User: Which surface does this minibinder cover on its target, an inhibitor I66 domain containing protein from Pleosporineae?

Target: MSENMDSLPKPFTIEIDGNPISKIDAVPEGREQAKIGSEPAVFELKNGRLQCDGHILARAMLEDRSLLPKRVYWYPAGTTEQTQDVTASKHGEEYRLHFSNCPLTAKEEGVFAEMLDRDDHSKVVLKMQ

Starting binder: NEYEEDLKDFLESLKYALKELSKIKDKAEKIRLAKEYVKYAKENFSNPEFIENMVKVMKEALQ

Here is the predicted structure of the unmutated complex.
Amino acid sequence: MSENMDSLPKPFTIEIDGNPISKIDAVPEGREQAKIGSEPAVFELKNGRLQCDGHILARAMLEDRSLLPKRVYWYPAGTTEQTQDVTASKHGEEYRLHFSNCPLTAKEEGVFAEMLDRDDHSKVVLKMQ
Amino acid sequence: NEYEEDLKDFLESLKYALKELSKIKDKAEKIRLAKEYVKYAKENFSNPEFIENMVKVMKEALQ
Repeated sequence: MSENMDSLPKPFTIEIDGNPISKIDAVPEGREQAKIGSEPAVFELKNGRLQCDGHILARAMLEDRSLLPKRVYWYPAGTTEQTQDVTASKHGEEYRLHFSNCPLTAKEEGVFAEMLDRDDHSKVVLKMQ
Repeated sequence: NEYEEDLKDFLESLKYALKELSKIKDKAEKIRLAKEYVKYAKENFSNPEFIENMVKVMKEALQ
């Protein structure tokens, strides 16, 4: 495992099986699960924080211990909630995101981190700006 | 309590693991995933009974 990065040099959009993670208008109190949709969010990764317009996209620090996929949430800027860091690695000319060693997937428009090492993983593409 | 939360999480994981394995026809891939499930149980549960049950159920599912 070489080259785990906690920052990327340019903003990017994220597509899961061709569908972008969408913007969110306002995060309700606490958090809201991220979704795929038609209006792409533009992210920056800095010091392990994946952000769009100050809102943080992350797994919660406190999750159940099951092996089911874990929800990925939007948190508001300035949240006091504890979240897990996001890292990236470079593979050729592409970047891959790691949500505590887990790749992203989408189920019924909801964004999740996949806990299992499957051979049918979702295709996640970062489109650098 | 912590035991009851762990038991719930373990049973949900066991049910999910069996459902996912039933979708796989390639035996080599079934074995690989079953090993991933056992590894997950060892990493997330300290109660040896949960680990022993996962191993037992995975072996039965691979028959």

Expert: The helical binder lies over two stretches of target loop, D64 to P69 and the region around L116 to D119. All structures and outcomes here are computed predictions, untested by experiment.

User: Is the target predicted to be bound less tightly after the binder mutation E29K?

Expert: No, far more tightly, and E29K is carried forward. In helix 2, E29 sits against the target's D119, like charge beside like charge. Lysine only grazes D119, so the gain probably comes from removing repulsion.

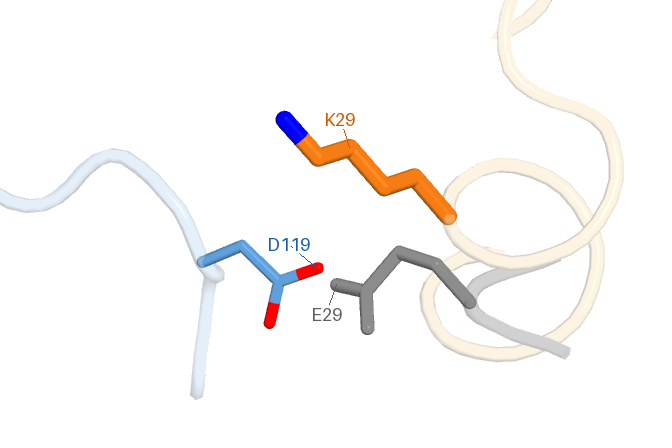
E29K beside target D119, with the old side chain gray, the new one orange and target residues blue. In every panel, a dashed line is a polar contact in that particular model; a bond that most other predictions lack is treated as absent in the text.

User: Is it true that F45I would leave binding unaffected?

Expert: No, predicted binding drops sharply. The binder's loop residue F45 only brushes target R65, yet with isoleucine the binder has no reliable placement. That light contact doesn't explain so large a loss.

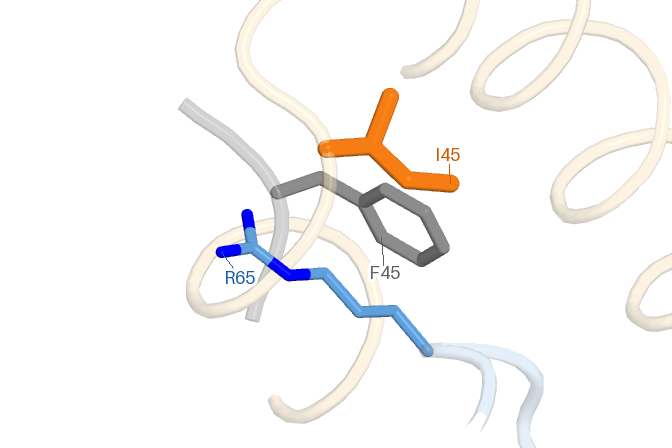
F45I with target R65.

User: Would you keep the M54L variant or drop it?

Expert: Drop it; modelled binding suffers. M54 in helix 3 just reaches target L67, while leucine makes no lasting contact. Methionine's long, flexible, nonpolar chain may fit better behind the interface.

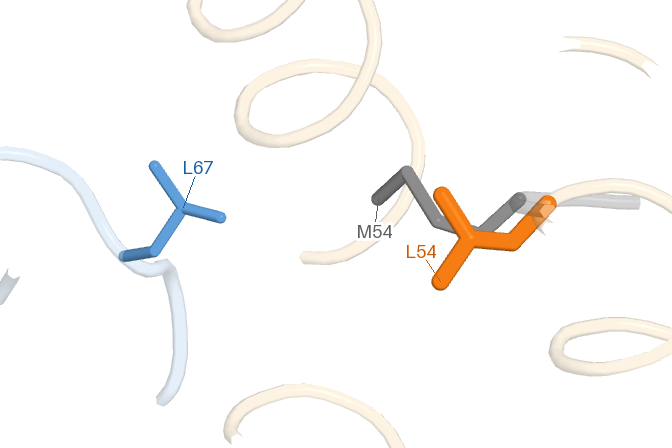
M54L with target L67.

User: Will the target be held less tightly after E36Y?

Expert: Yes, far less tightly in the prediction. E36 in helix 2 rests against target D117 despite their like charges. Tyrosine instead meets target L116 and hydrogen-bonds to the M115 backbone, while binder R32 loses its salt bridge to target D119. The rearrangement may cost more than the new contacts return.

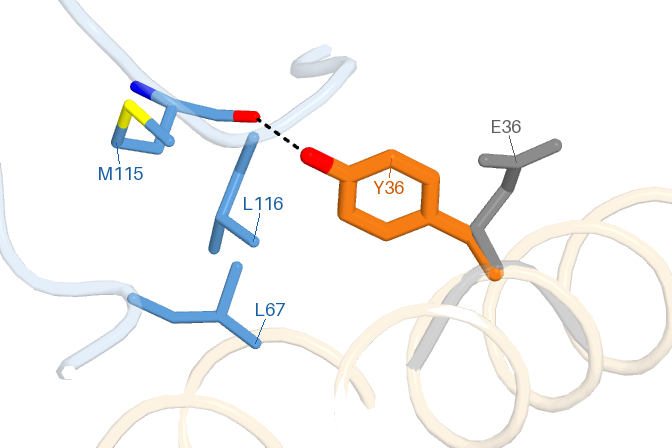
E36Y with target L67, M115 and L116, the old binder laid onto the new pose.

User: Would Y37F leave binding unchanged?

Expert: No, predicted binding rises, and Y37F joins E29K in the best design so far. Either ring at this helix 2 position lies against target L67 and L116, and shedding the hydroxyl plausibly suits those greasy neighbours. Binder E36 and N44 also gain hydrogen bonds to the target.

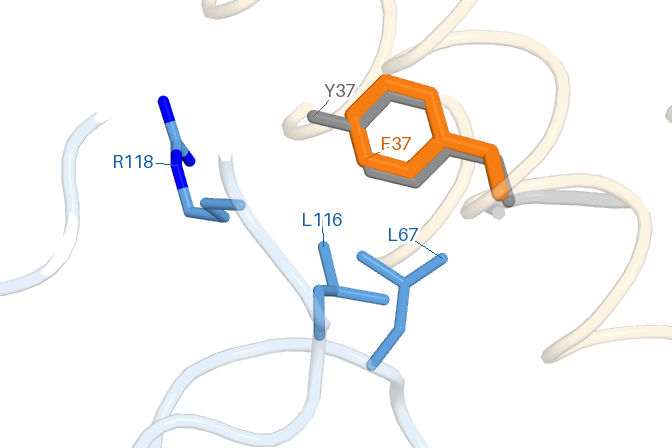
Y37F with target L67, L116 and R118.

User: Is S13Q one to keep or drop?

Expert: Drop it; computed binding suffers badly. S13 in helix 1 touches target L67 and hydrogen-bonds to its backbone. Glutamine does both too, but binder D9 loses its close fit with target D64, R65 and S66, suggesting that the longer side chain wedges the helix away.

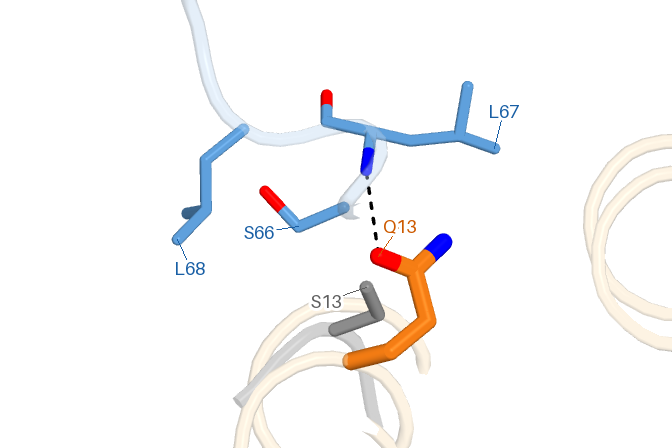
S13Q with target S66, L67 and L68.

User: Does F37L loosen the hold on the target?

Expert: Yes, the predicted hold is much looser. Leucine still touches target L67 and L116, as phenylalanine does. Binder L33 loses contact with target R118, but the contacts offer no clear explanation.

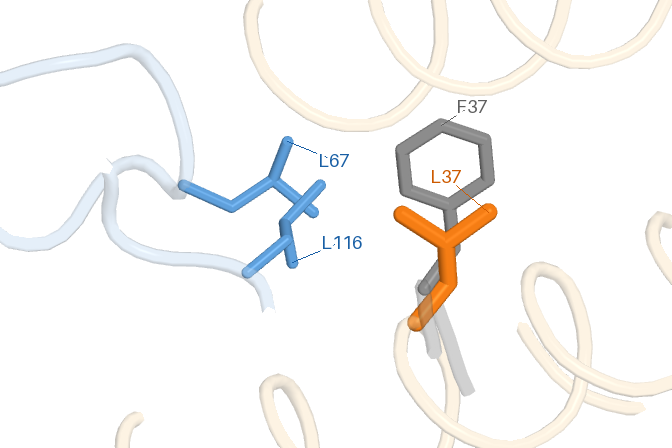
F37L with target L67 and L116.

User: Is it true that L62V would make no difference?

Expert: Yes, expected binding is essentially unaffected, and L62 stays. Neither side chain at this helix 3 position makes lasting contact with the target.

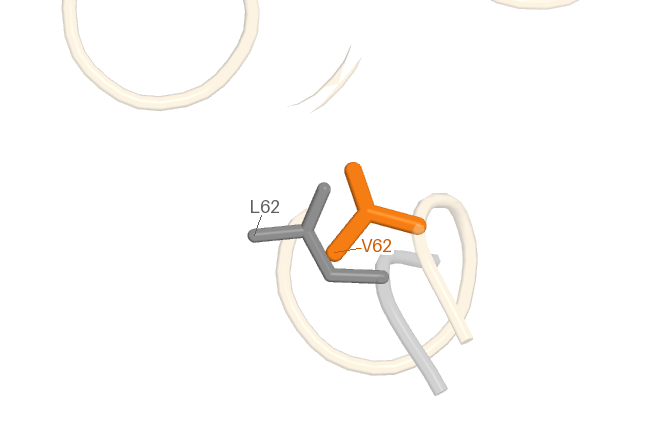
L62V, with no target residue close enough to draw.

User: Would you keep or drop S13Y?

Expert: Drop it; predicted binding suffers greatly. Serine tucks against target L67, whereas tyrosine leaves the binder without a dependable bound arrangement. Together with S13Q, this suggests there is room only for a small residue.

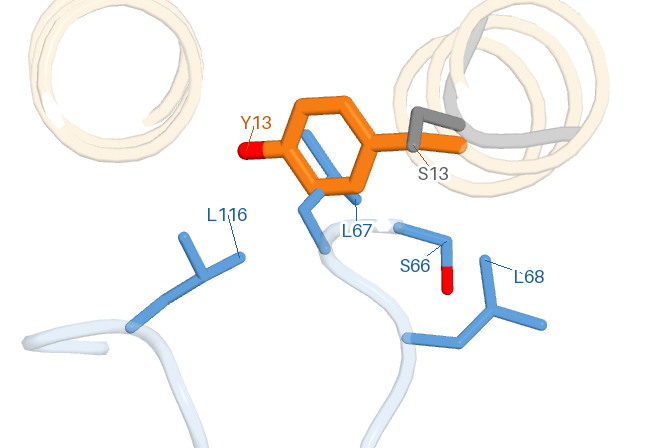
S13Y laid onto the earlier design's pose, with target S66, L67, L68 and L116.

User: Will the target be bound less tightly after Y40K?

Expert: No, more tightly by prediction, so the best design so far now carries E29K, Y37F and Y40K. Y40 in helix 2 hydrogen-bonds to the target backbone at R65 and S66. Lysine gives up those bonds but still lies along target L67 and L116, while binder N44 settles against L67 and bonds to the R65 backbone. A slimmer, positive side chain may make room for N44 and suit the acidic residues nearby.

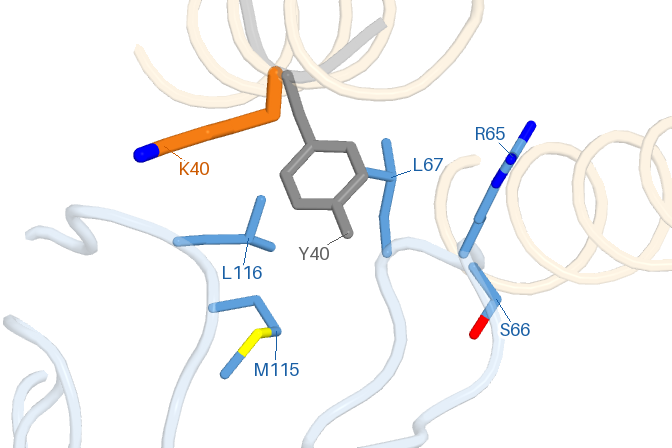
Y40K with target R65, S66, L67, M115 and L116.

User: Would binding be unaffected by E20A?

Expert: No, modelled binding drops. E20 in helix 1 forms a salt bridge with target R118, which alanine hardly reaches. Binder K23 also ends up near that arginine, so attraction seems to give way to repulsion.

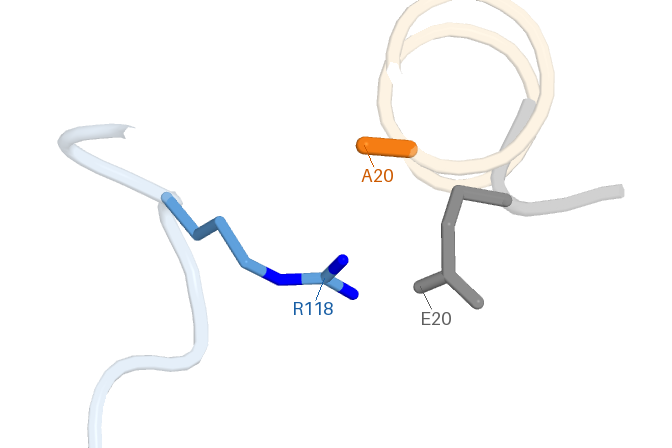
E20A with target R118.

User: Should the M54K variant be kept or dropped?

Expert: Dropped; predicted binding suffers. Lysine, like leucine, loses methionine's faint contact with target L67. Both may disturb the binder's packing behind the interface, though the contacts don't establish that.

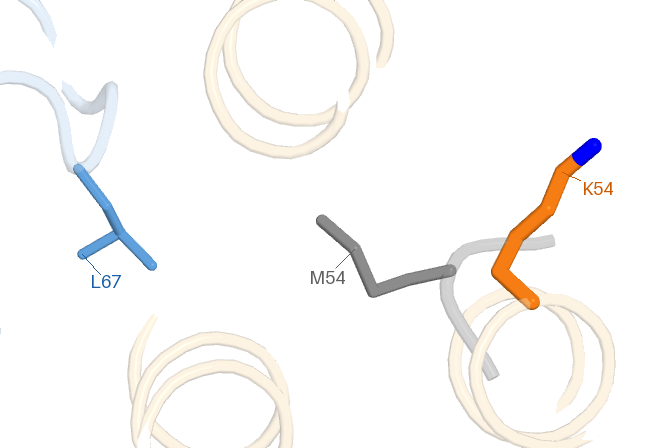
M54K with target L67.

User: Is the target held less tightly after F37V?

Expert: No, about equally tightly in the prediction, and F37 stays. Valine keeps the contact with target L116 and gives up L67 at no evident cost.

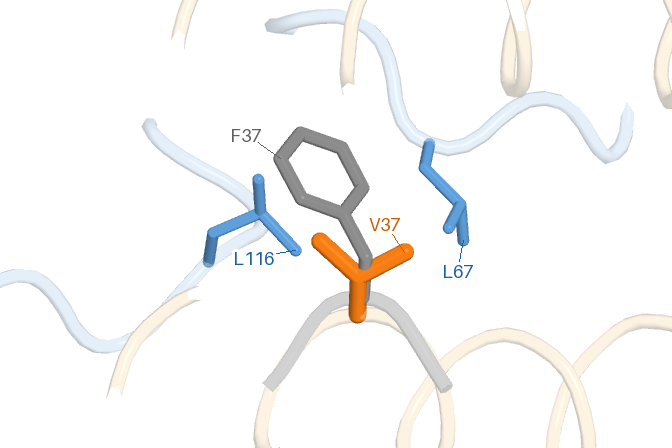
F37V with target L67 and L116.

User: Is it true that N44W would leave binding as it is?

Expert: No, computed binding falls steeply. N44 in helix 2 touches target L67 and hydrogen-bonds to the R65 backbone. Tryptophan keeps only the L67 contact, and binder Y16 loses its hydrogen bond to target R118. The lost bonds and added bulk probably both matter.

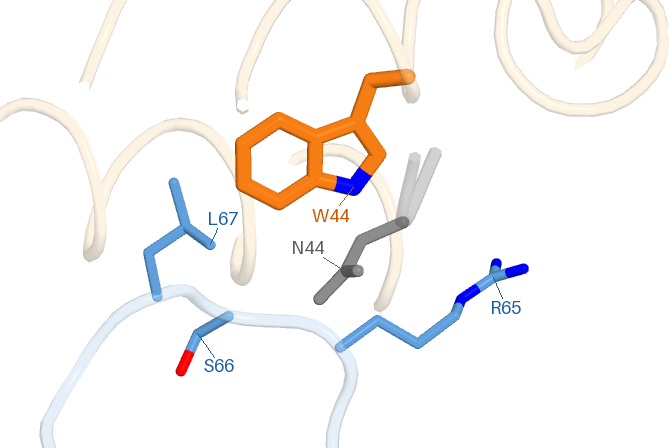
N44W with target R65, S66 and L67, the old binder laid onto the new pose.

User: Would you keep or drop F37L, now made on the design carrying K40?

Expert: Either way; predicted binding hardly shifts, and F37 stays. Leucine touches target L116 but loses L67. The same mutation is very costly alongside Y40, so Y40K appears to make position 37 more tolerant, perhaps because binder N44 now helps cover L67.

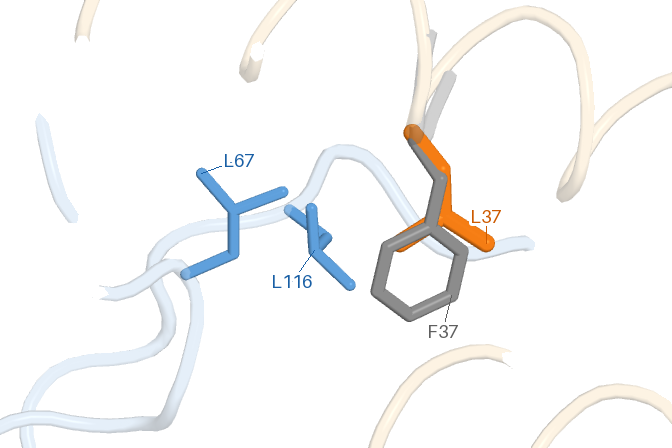
F37L with target L67 and L116.

User: Will K29Y weaken binding?

Expert: No, modelled binding is about equal, and K29 stays. Where lysine grazes target D119, tyrosine touches and hydrogen-bonds to both D119 and D120. The extra contacts bring no clear benefit, which supports the idea that avoiding negative charge is what counts here.

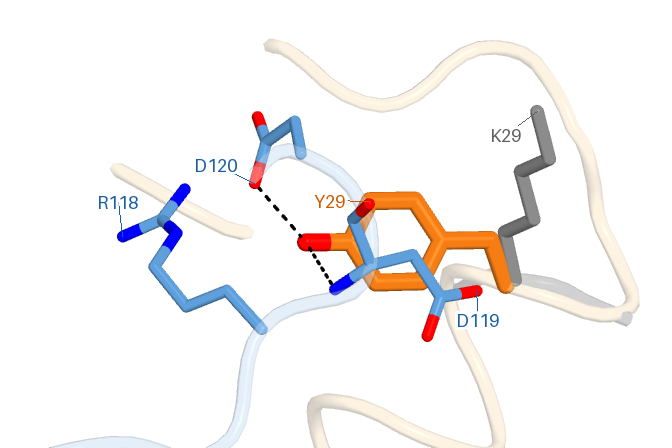
K29Y with target R118, D119 and D120.

User: Would D6N leave binding unaffected?

Expert: Yes, essentially unaffected by prediction, and D6 stays. This helix 1 aspartate forms a salt bridge with target R65, which asparagine only skims. The bridge seems to add little, perhaps because water competes for both charges.

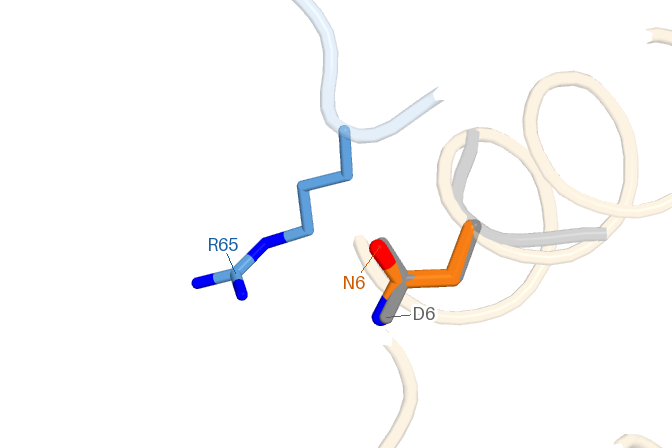
D6N with target R65.

User: Would you keep the F37I variant or drop it?

Expert: Either way; expected binding barely moves, so F37 remains. Like valine and leucine alongside K40, isoleucine keeps target L116 and loses L67, which seems to be enough.

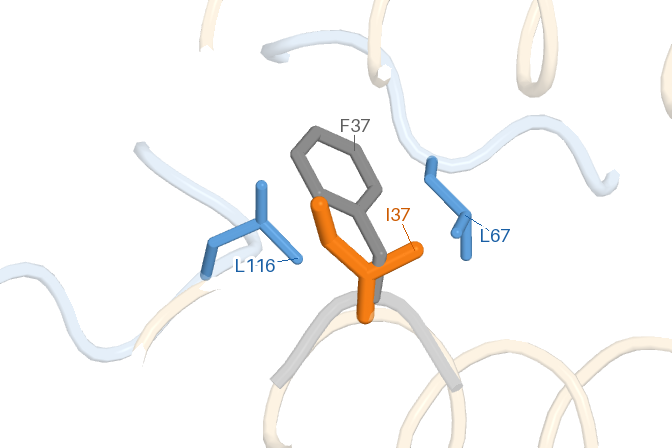
F37I with target L67 and L116.

User: Which design comes out best overall?

Expert: The one with E29K, Y37F and Y40K. It is predicted to bind far better than the start, with a confidently modelled interface.

Its sequence: NEYEEDLKDFLESLKYALKELSKIKDKAKKIRLAKEFVKKAKENFSNPEFIENMVKVMKEALQ

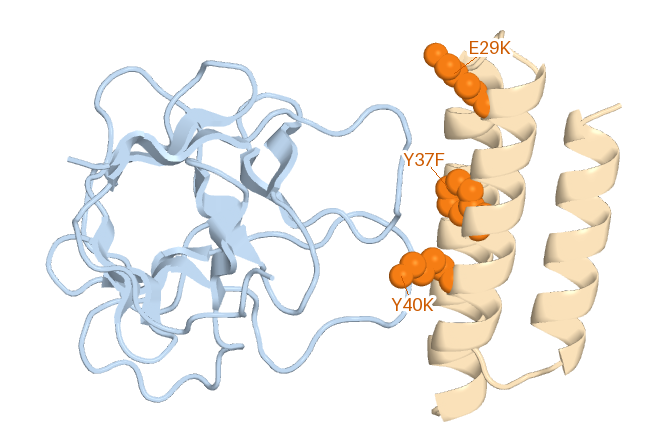
The whole final complex, target pale blue and binder pale orange, with the side chains changed by E29K, Y37F and Y40K as orange spheres.

User: What does this target want from a binder?

Expert: The predictions favor nonpolar cover for target L67 and L116, supplied by binder F37 and the hydrocarbon stem of K40. With K40 present, valine, leucine or isoleucine serves about as well at 37. Around that patch, they favor compact polar residues, binder S13 and N44, that hydrogen-bond to the target's loop backbone. Binder D9 and Y16 also line that loop, though no variant tests them.

For charge, they favor an acid at binder position 20, facing target R118, and a positive or neutral residue at 29, near target D119. Binder positions 6 and 62 tolerate the conservative changes tried.

They argue against an acid at binder position 29, bulk at 13 or 44, tyrosine at 36, and leucine at 37 alongside Y40. They also favor keeping binder F45 and M54, whose tested replacements lower predicted binding more than their light contacts would suggest.